Student: How does a binder grip a site where greasy side chains and exposed strand backbone lie right beside charges of both signs? That is the problem on the DRBM domain-containing protein from Fistulina hepatica ATCC 64428.

The target sequence is: MNNQHIDGSVRLNNYLQAKNRLNALNYEQYMEGPRNAPTWTVRVKIDGVVLGSASGRQIHIARDLAANQALETLIQAWGY

The starting nanobody is: EVQLVESGGGLVQAGGSLRLSCVASGIDIGKDIMAWYRQPPGNERDWVATIFRKKALYADSVKGRFTVSRDNAKNTLYLQMNSLEPEDTATYYCWDLQDRIWGQGTLVTVSS

Here is the predicted structure of the unmutated complex.
């Protein structure tokens, strides 16, 4: 499996579970823009604080990108 | 003991500016994930901004108008609020994600 960046939501879940913080995780998602070309936005929240945000035409891609962004910040702040 | 104390709120006319401060003790705010929230009257607290090191994220409703920053020498987090609108009226809180600590809040009222 060579696409670890595609698995951002799984990696974030695993990280938070190891830190006993999985219950703090929440995803907010919504659709905006023209009906013929909508854009999905996904935000990753930890205790209600947004740590990752991404937009795109495919919600699952946006979700994984937002999760990767949050995970990078958490690792820098809290370590592995 | 970690404590966060917000200040700088007040009454301002629409289109005006305010800078809020959050003075921290018991933590080094330069090393923590910090956030600003606001609670409009009769509503739930809404996320406004997150800062960690040089990275900041903003709610869509404030992007381009609000700027979060910090002064590590004073251990103080700031929220610069420009082009204020009546819908920005709220009690503003800072939040320390690692320690899960809230401040007391500071009230901002934006009049027409």
């Amino acid at each position: 499996m060579n696409n670890q960046h595609i698995d951002g939501s799984v990696r974030l879940n695993n990280y938070l579970q190891a830190k006993n913080r999985l219950n703090a995780l929440n995803y907010e998602q919504y659709m905006e823009g023209p009906r013929n070309a909508p854009t999905w936005t996904v935000r990753v929240k930890i205790d209600g604080v947004v740590l990752g945000s991404a937009s795109g035409r495919q919600i699952h891609i946006a979700r994984d990108l937002a999760a990767n962004q949050a995970l990078e910040t958490l690792i820098q702040a809290w370590g592995y | 003991e970690v404590q966060l104390v917000e200040s700088g709120g007040g009454l301002v006319q629409a289109g005006g500016s305010l800078r809020l401060s959050c003075v921290a003790s018991g933590i080094d705010i330069g090393k923590d994930i910090m956030a600003w929230y606001r609670q409009p009257p009769g509503n739930e607290r809404d996320w406004v901004a997150t800062i960690f090191r040089k990275k900041a994220l903003y709610a869509d409703s404030v992007k381009g108008r609000f700027t979060v920053s910090r002064d590590n020498a004073k251990n103080t987090l700031y929220l610069q609020m420009n082009s204020l609108e009546p819908e920005d009226t709220a009690t503003y809180y800072c939040w320390d994600l690692q320690d899960r600590i809230w401040g007391q809040g500071t009230l901002v009222t934006v009049s027409s």

Tutor: Every structure and outcome here comes from a predictive model, with no binding measurements behind it. Numbering is sequential along each chain, so it follows no antibody scheme. The target offers a strand bearing Val49, Val50 and Leu51, a helix bearing Thr73, Gln76, Ala77 and Trp78, and charges at Arg21, Arg43 and Asp47. The nanobody covers the strand and helix with its framework, CDR1 and CDR2, while CDR3 reaches toward Arg21 and Asp47.

Student: What happens if the binder has glutamine in place of Ile33, methionine in place of Leu57, isoleucine in place of Gln98 and proline in place of Arg100?

Tutor: That candidate underperforms the start by a wide margin in silico. Ile33 originally rests against the target's Leu51, Thr73 and Ala77, and Arg100 forms a salt bridge with its Asp47. Losing either could matter, but no reliable pose emerges to show the new contacts.

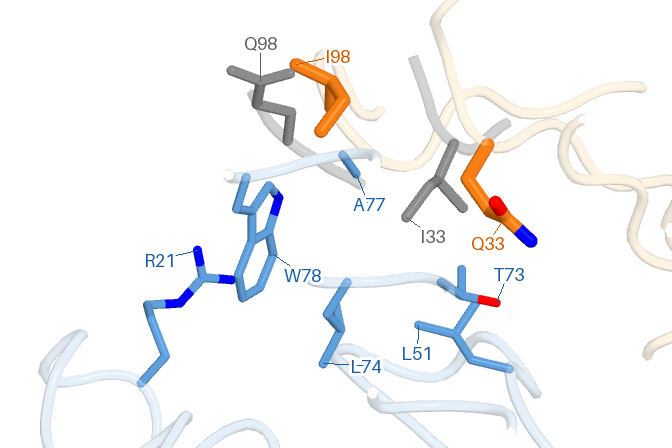
Glutamine in place of Ile33 and isoleucine in place of Gln98 near target Arg21, Leu51 and Trp78, with old side chains gray, new ones orange and target residues blue. The close-ups each come from a single predicted structure, whose polar contacts are dashed; the text goes by what most predictions agree on, which may be fewer bonds.

Student: And glutamate in place of Leu97, in CDR3?

Tutor: It outperforms the start in silico and becomes the current lead. Leucine touches the target's Ile46, Asp47, Leu51 and Trp78. Glutamate keeps all but Leu51, and its backbone gains a hydrogen bond to target Arg21, while the binder's Gln98 slips off Trp78. An acid may suit the surroundings of Arg21 well enough to offset the like charge of Asp47.

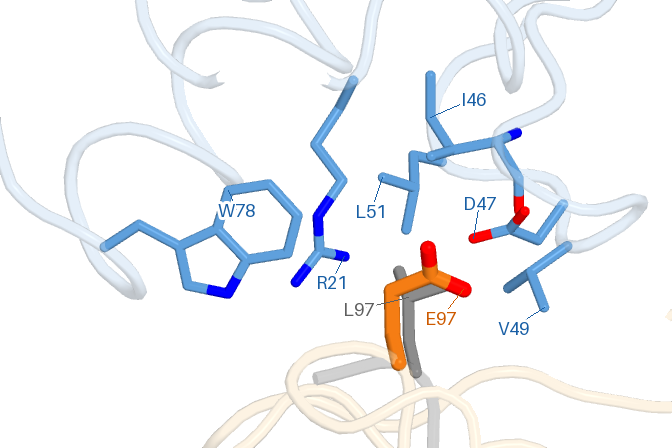
Glutamate in place of Leu97, with target Arg21, Ile46, Asp47 and Trp78.

Student: From there, what about proline in place of Ala35, valine in place of both Leu57 and Tyr58, and aspartate in place of Glu97?

Tutor: Together they are expected to hurt badly. Ala35 sits against target Val49, and Leu57 against Val50 and Leu51. Proline might distort the binder's backbone there, though the new placement is too uncertain to tell.

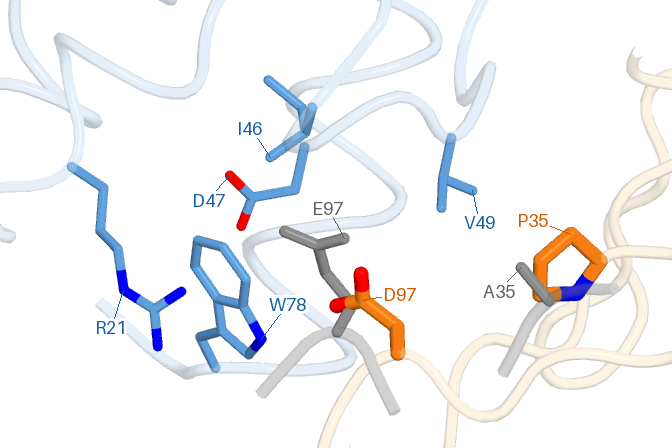
Aspartate in place of Glu97 and proline in place of Ala35, with target Arg21, Asp47 and Val49.

Student: Suppose we put glycine in place of Thr50, isoleucine in place of Leu57, aspartate in place of Glu97 and phenylalanine in place of Arg100?

Tutor: In silico this falls far below the current lead, with no dependable complex. Glycine cannot supply Thr50's side-chain hydrogen bond to the backbone of target Val50, nor can phenylalanine form a salt bridge with Asp47. Both are plausible costs.

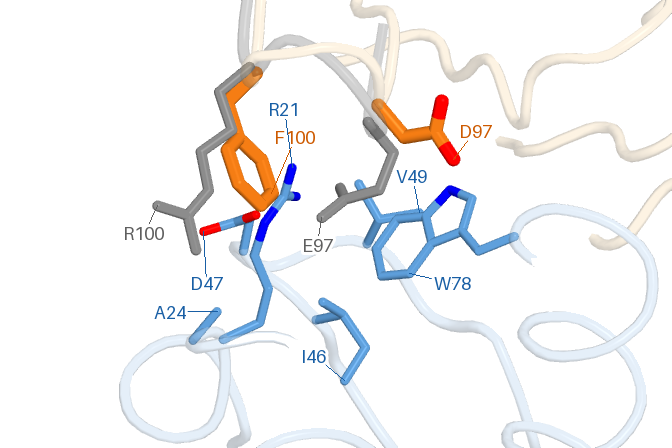
Aspartate in place of Glu97 and phenylalanine in place of Arg100, overlaid on the earlier pose beside target Arg21, Asp47 and Trp78.

Student: What does glycine in place of Tyr58 do alone?

Tutor: It is expected to hurt severely. This CDR2 position only grazes target Arg43 with either residue, so its own contacts don't explain the result. Elsewhere, the binder's Tyr37 and Arg100 lose packing against Gly48 and Asp47, while its Lys55 and Gln98 pick up Gln69 and Trp78. Perhaps tyrosine supports the nanobody's own shape and glycine loosens it.

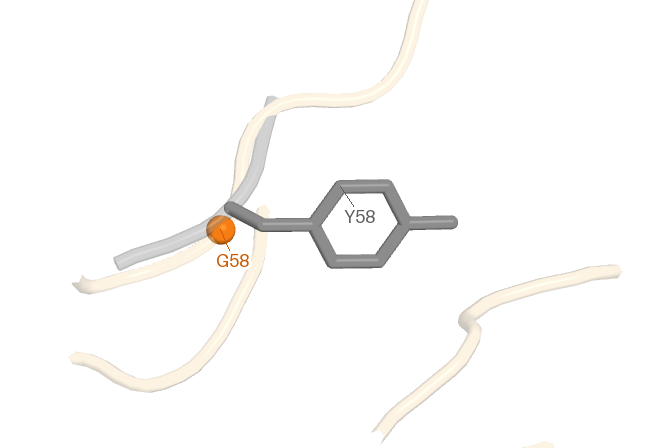
Glycine in place of Tyr58, with no target residue near enough to draw.

Student: How about threonine in place of Phe52, asparagine in place of Trp95, tyrosine in place of Gln98 and lysine in place of Arg100?

Tutor: This candidate heavily underperforms in silico and cannot be placed with confidence. Phe52 covers Thr73, Gln76 and Ala77 on the target helix, and Trp95 covers Asp47 and Val49. Small polar replacements probably leave those surfaces poorly covered, although neither edit is tested alone.

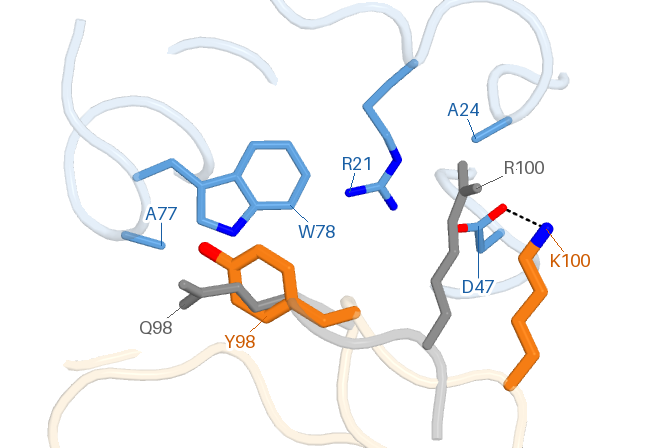
Lysine in place of Arg100 and tyrosine in place of Gln98, with target Arg21, Asp47 and Trp78.

Student: And phenylalanine in place of Ile33, glutamate in place of both Ala35 and Tyr58, and arginine in place of Lys55?

Tutor: The set is expected to hurt greatly, and its binding geometry is unresolved. One suspect is Glu35, which would bring a charge to where alanine meets the target's nonpolar Val49. Phenylalanine might also crowd the space beside target Leu51.

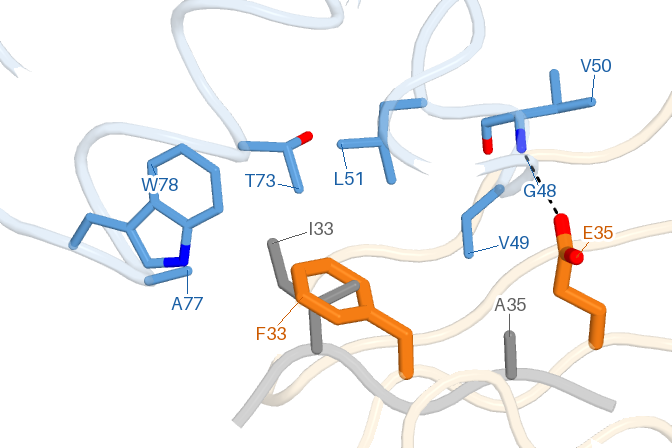
Phenylalanine in place of Ile33 and glutamate in place of Ala35, with target Val49, Leu51, Thr73 and Ala77.

Student: What of isoleucine in place of Ala35, phenylalanine in place of Arg53, methionine in place of Leu57 and glutamine in place of Arg100?

Tutor: It underperforms sharply in silico. The edits add bulk against target Val49 and remove the charge that pairs with Asp47, whereas Arg53 has only a glancing contact with Gln76 to lose. Without a trustworthy pose, the cause stays open.

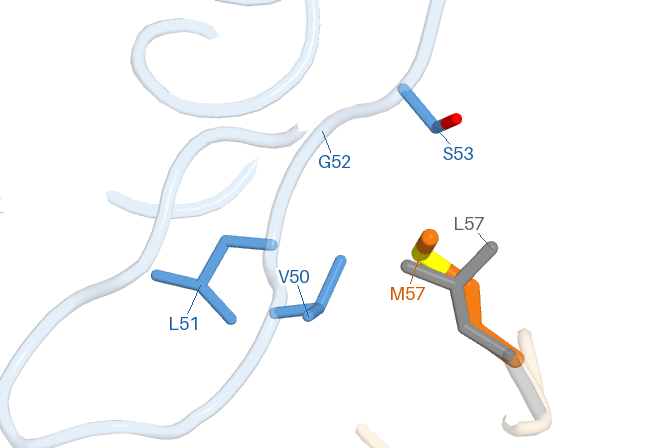
Methionine in place of Leu57, overlaid on the earlier pose beside target Val50, Leu51 and Gly52.

Student: What if the only edit is asparagine in place of Leu57?

Tutor: That is expected to hurt. Leucine in CDR2 lies against the target's Val50 and Leu51, but asparagine merely brushes Val50. The binder's Ala35 also leaves Val49, and Tyr37 loses its Gly48 packing and its hydrogen bond to the Val49 backbone. Gln98 regains target Trp78, apparently too little to make up for a looser fit along the strand.

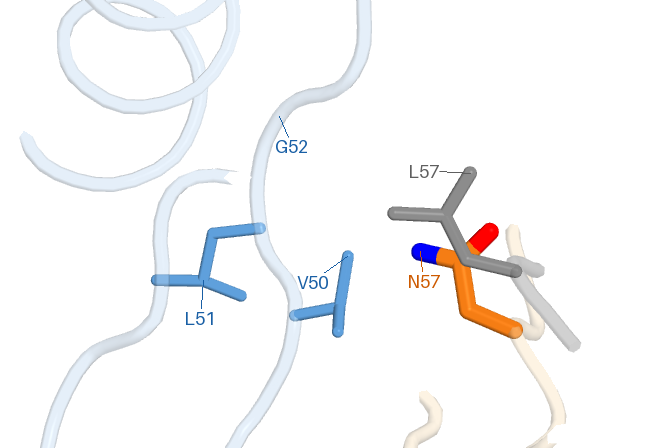
Asparagine in place of Leu57, with target Val50, Leu51 and Gly52.

Student: And phenylalanine in place of Ala35, histidine in place of Arg53, arginine in place of Glu97 and serine in place of Arg100?

Tutor: In silico it underperforms drastically, leaving no credible arrangement to inspect. Arg97 would face a like charge in target Arg21, serine gives up the salt bridge to Asp47, and phenylalanine may be too big beside Val49. Any of these could contribute.

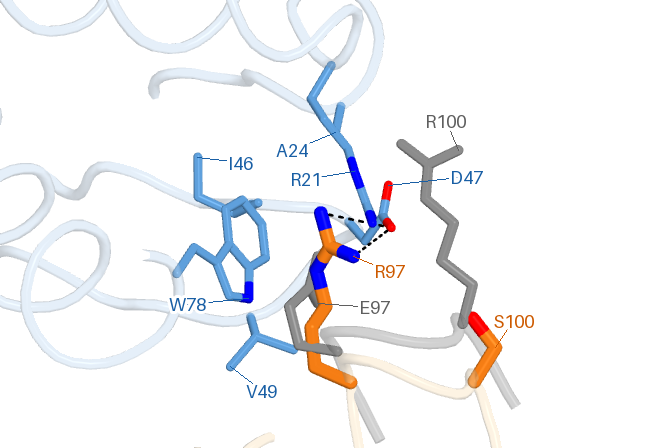
Arginine in place of Glu97 and serine in place of Arg100, with target Arg21, Asp47 and Trp78.

Student: How does the binder fare with proline in place of Thr50, valine in place of Phe52, and tyrosine in place of both Arg53 and Gln98?

Tutor: Far worse than the current lead in silico, and its position is uncertain. Proline removes the hydroxyl that can bond to the backbone of target Val50, and valine offers the helix less surface than phenylalanine, so CDR2 may lose its hold in both places.

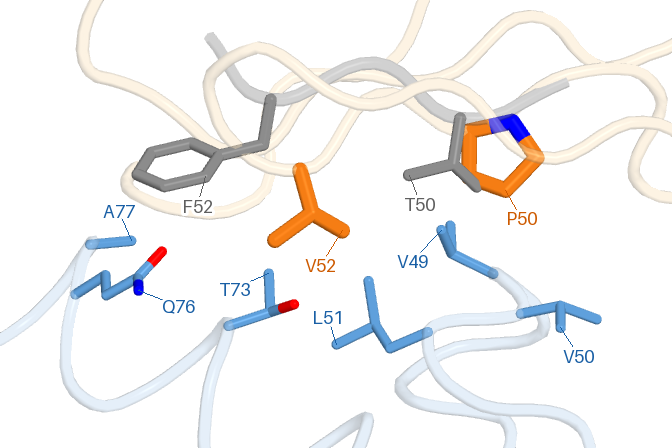
Valine in place of Phe52 and proline in place of Thr50, overlaid on the earlier pose beside target Val49, Val50, Thr73 and Ala77.

Student: What about methionine in place of Thr50, leucine in place of Lys55, asparagine in place of Leu57 and aspartate in place of Gln98?

Tutor: This candidate outperforms in silico, so all four edits join Glu97 in the current lead. Met50 stays against target Val49 but lacks threonine's hydrogen bond to the Val50 backbone, which Asn57 now supplies instead of leucine's packing. Asp98 keeps the backbone bond to target Arg21 and adds packing and a hydrogen bond with Trp78. Position 55 trades a faint touch on Gln76 for one on Thr73. The binder's Trp47 gains Gly48, while Ala35 and Tyr37 lose the same contacts as with Asn57 alone.

That lone edit is expected to hurt, so context seems to matter. Asparagine may reach the backbone only once threonine vacates it, but the credit belongs to the group.

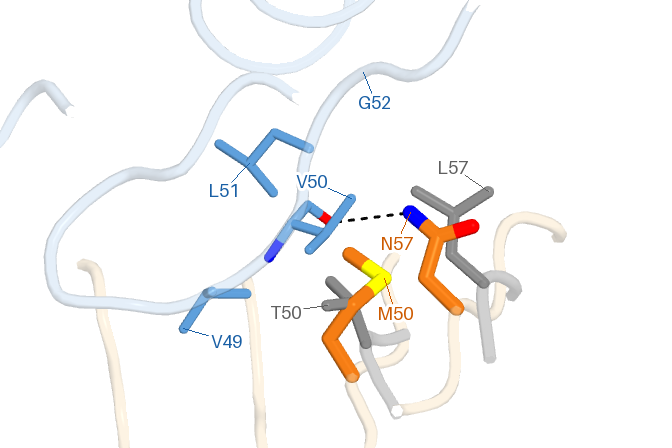
Methionine in place of Thr50 and asparagine in place of Leu57, with target Val49, Val50 and Leu51.

Student: And asparagine in place of Gly30?

Tutor: It comes out about level in silico, and the current lead keeps glycine. Neither residue at this CDR1 position makes lasting contact with the target, which fits the lack of effect.

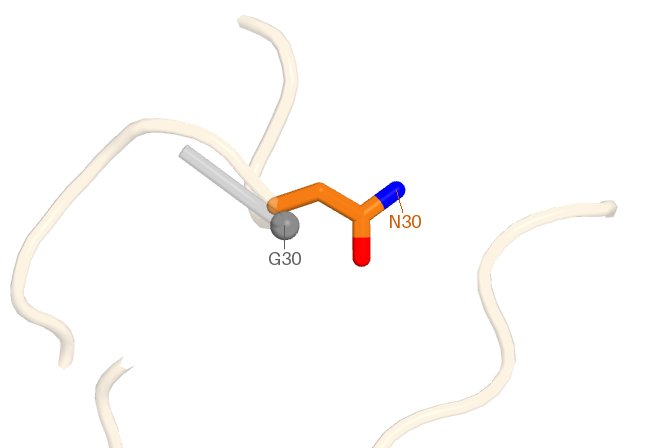
Asparagine in place of Gly30, with no target residue within drawing range.

Student: Suppose we use histidine in place of both Lys31 and Glu97, glutamate in place of Trp95 and glutamine in place of Arg100?

Tutor: Those edits are expected to hurt a great deal, and no convincing complex results. In the current lead, Glu97 now forms a salt bridge with target Arg21, as Arg100 does with Asp47. Both pairings would probably go, and Glu95 would put an acid where tryptophan leans on Asp47. Lys31 has no stable contact to lose.

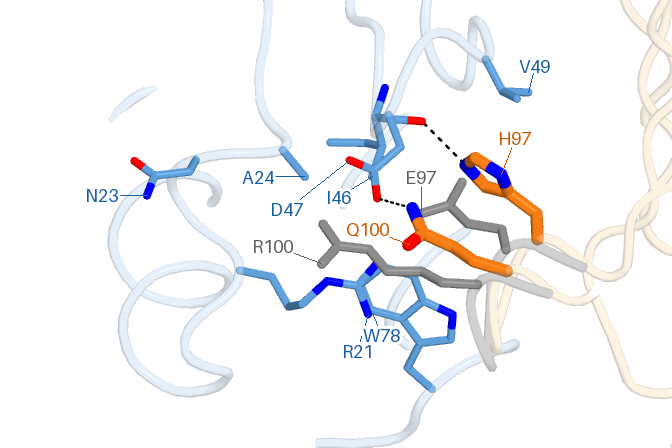
Histidine in place of Glu97 and glutamine in place of Arg100, with target Arg21, Asp47 and Trp78.

Student: What does phenylalanine in place of Asp98 do?

Tutor: It is expected to make little difference, so aspartate stays. Phenylalanine keeps the backbone bond to target Arg21 and the packing against Trp78, but not the hydrogen bond to Trp78. The binder's Glu97 gains contact with Trp78 and loses its Arg21 salt bridge. Nonpolar contact may be compensating for the polar losses.

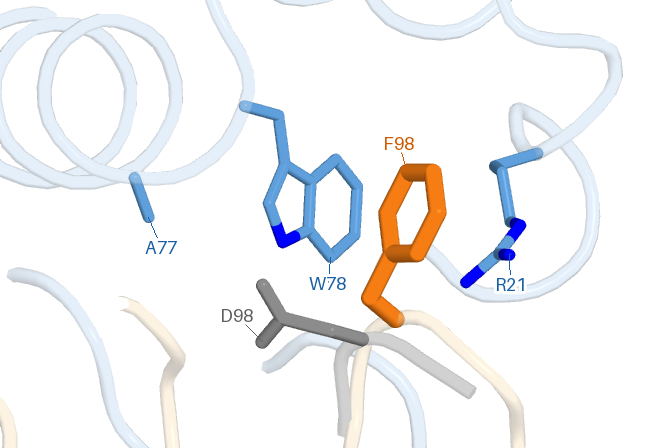
Phenylalanine in place of Asp98, with target Arg21, Ala77 and Trp78.

Student: How about valine in place of Ile29 and asparagine in place of Asp32?

Tutor: The pair outperforms the current lead in silico and is carried forward. Neither CDR1 position holds a steady contact before or after, so the interface doesn't explain the gain. An effect on loop shape or charge is only a guess.

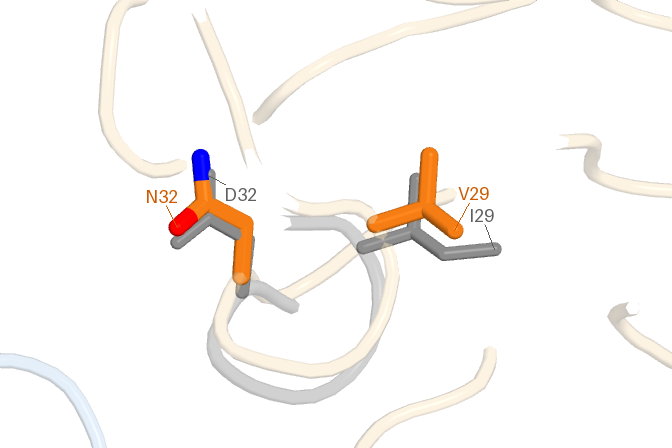
Valine in place of Ile29 and asparagine in place of Asp32, with no target residue close enough to show.

Student: And threonine in place of Met50, leucine in place of both Asn57 and Glu97, and asparagine in place of Asp98?

Tutor: It underperforms by a large margin in silico. Thr50 bonds to the backbone of target Val50 again, Leu57 covers Val50 and Leu51, and the binder's Ala35 and Tyr37 recover contacts around Val49. Leu97 lies against Ile46, Asp47, Val49 and Trp78. However, positions 97 and 98 lose their bonds to Arg21, Asn98 scarcely reaches Trp78, and Trp95 and Arg100 lose packing against Asp47 and Arg21. I infer that the CDR3 network is worth more than the restored strand contacts.

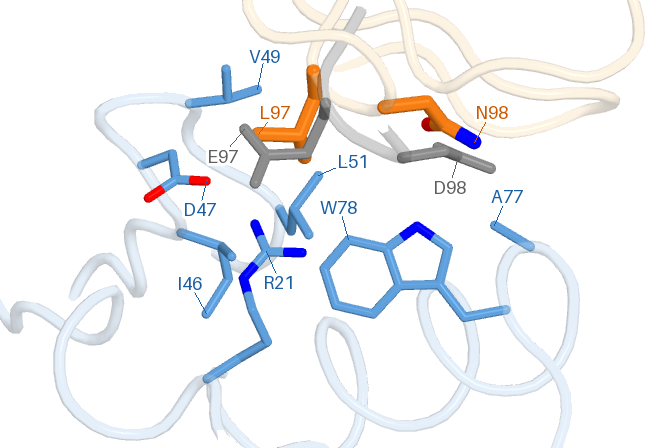
Leucine in place of Glu97 and asparagine in place of Asp98, with target Arg21, Asp47 and Trp78.

Student: What about arginine in place of Asn57 and proline in place of Asp98?

Tutor: They are expected to hurt substantially. Arg57 lies along the target's Val50, Leu51 and Gly52 and bonds to Gln69, but drops the hydrogen bond to the Val50 backbone. Pro98 keeps the Arg21 bond and Trp78 packing without the Trp78 hydrogen bond, and the binder's Glu97 loses its backbone bond to Arg21. Since Phe98 sheds that Trp78 bond harmlessly, the lost backbone bonds or proline's rigidity seem likelier causes.

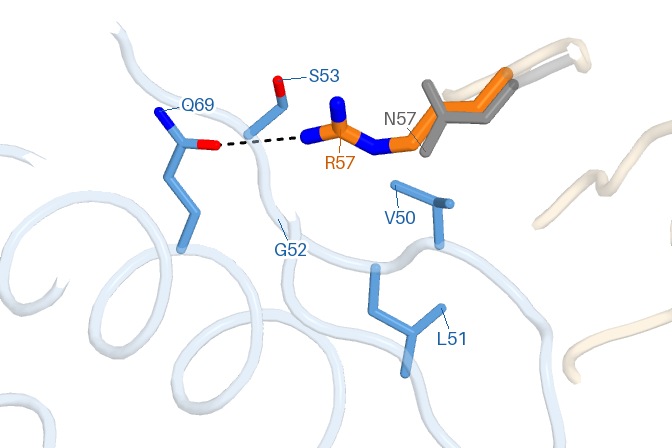
Arginine in place of Asn57, with target Val50, Leu51, Gly52 and Gln69.

Student: Which design comes out best overall?

Tutor: The one carrying Val29, Asn32, Met50, Leu55, Asn57, Glu97 and Asp98. It far outperforms the start in silico, and its interface is predicted with confidence.

Its sequence is: EVQLVESGGGLVQAGGSLRLSCVASGIDVGKNIMAWYRQPPGNERDWVAMIFRKLANYADSVKGRFTVSRDNAKNTLYLQMNSLEPEDTATYYCWDEDDRIWGQGTLVTVSS

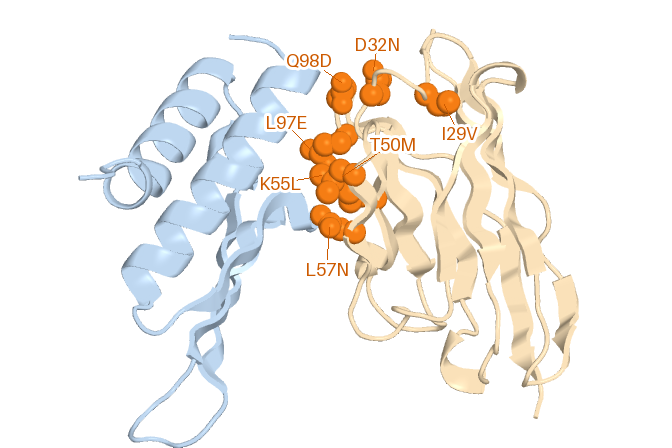
The whole final complex, with the target pale blue, the binder pale orange and side chains that differ from the start as orange spheres.

Student: So what does this target want from a binder?

Tutor: The predictions favor a nonpolar core with polar partners around it. In the best design, the binder's Tyr37, Trp47 and Met50 cover target Val49, Ile33 meets Leu51 and Ala77, and Phe52 lies on the helix. Its Asn57 bonds to the Val50 backbone, a choice favored alongside Met50, Leu55 and Asp98 but not alone.

In CDR3, they favor glutamate over leucine at 97, near target Arg21, and accept aspartate or phenylalanine at 98 against Trp78. The binder also keeps Trp95 and a positive Arg100 against target Asp47, and Asp60 paired with Arg43, though none is tested singly.

The predictions argue against glycine at 58, despite how little that position touches. Less certainly, because the edits come in groups, they discourage bulk, charge or proline at 35, small residues at 52 and 95, replacing Arg100, and giving up backbone hydrogen bonds to target Arg21 for extra packing.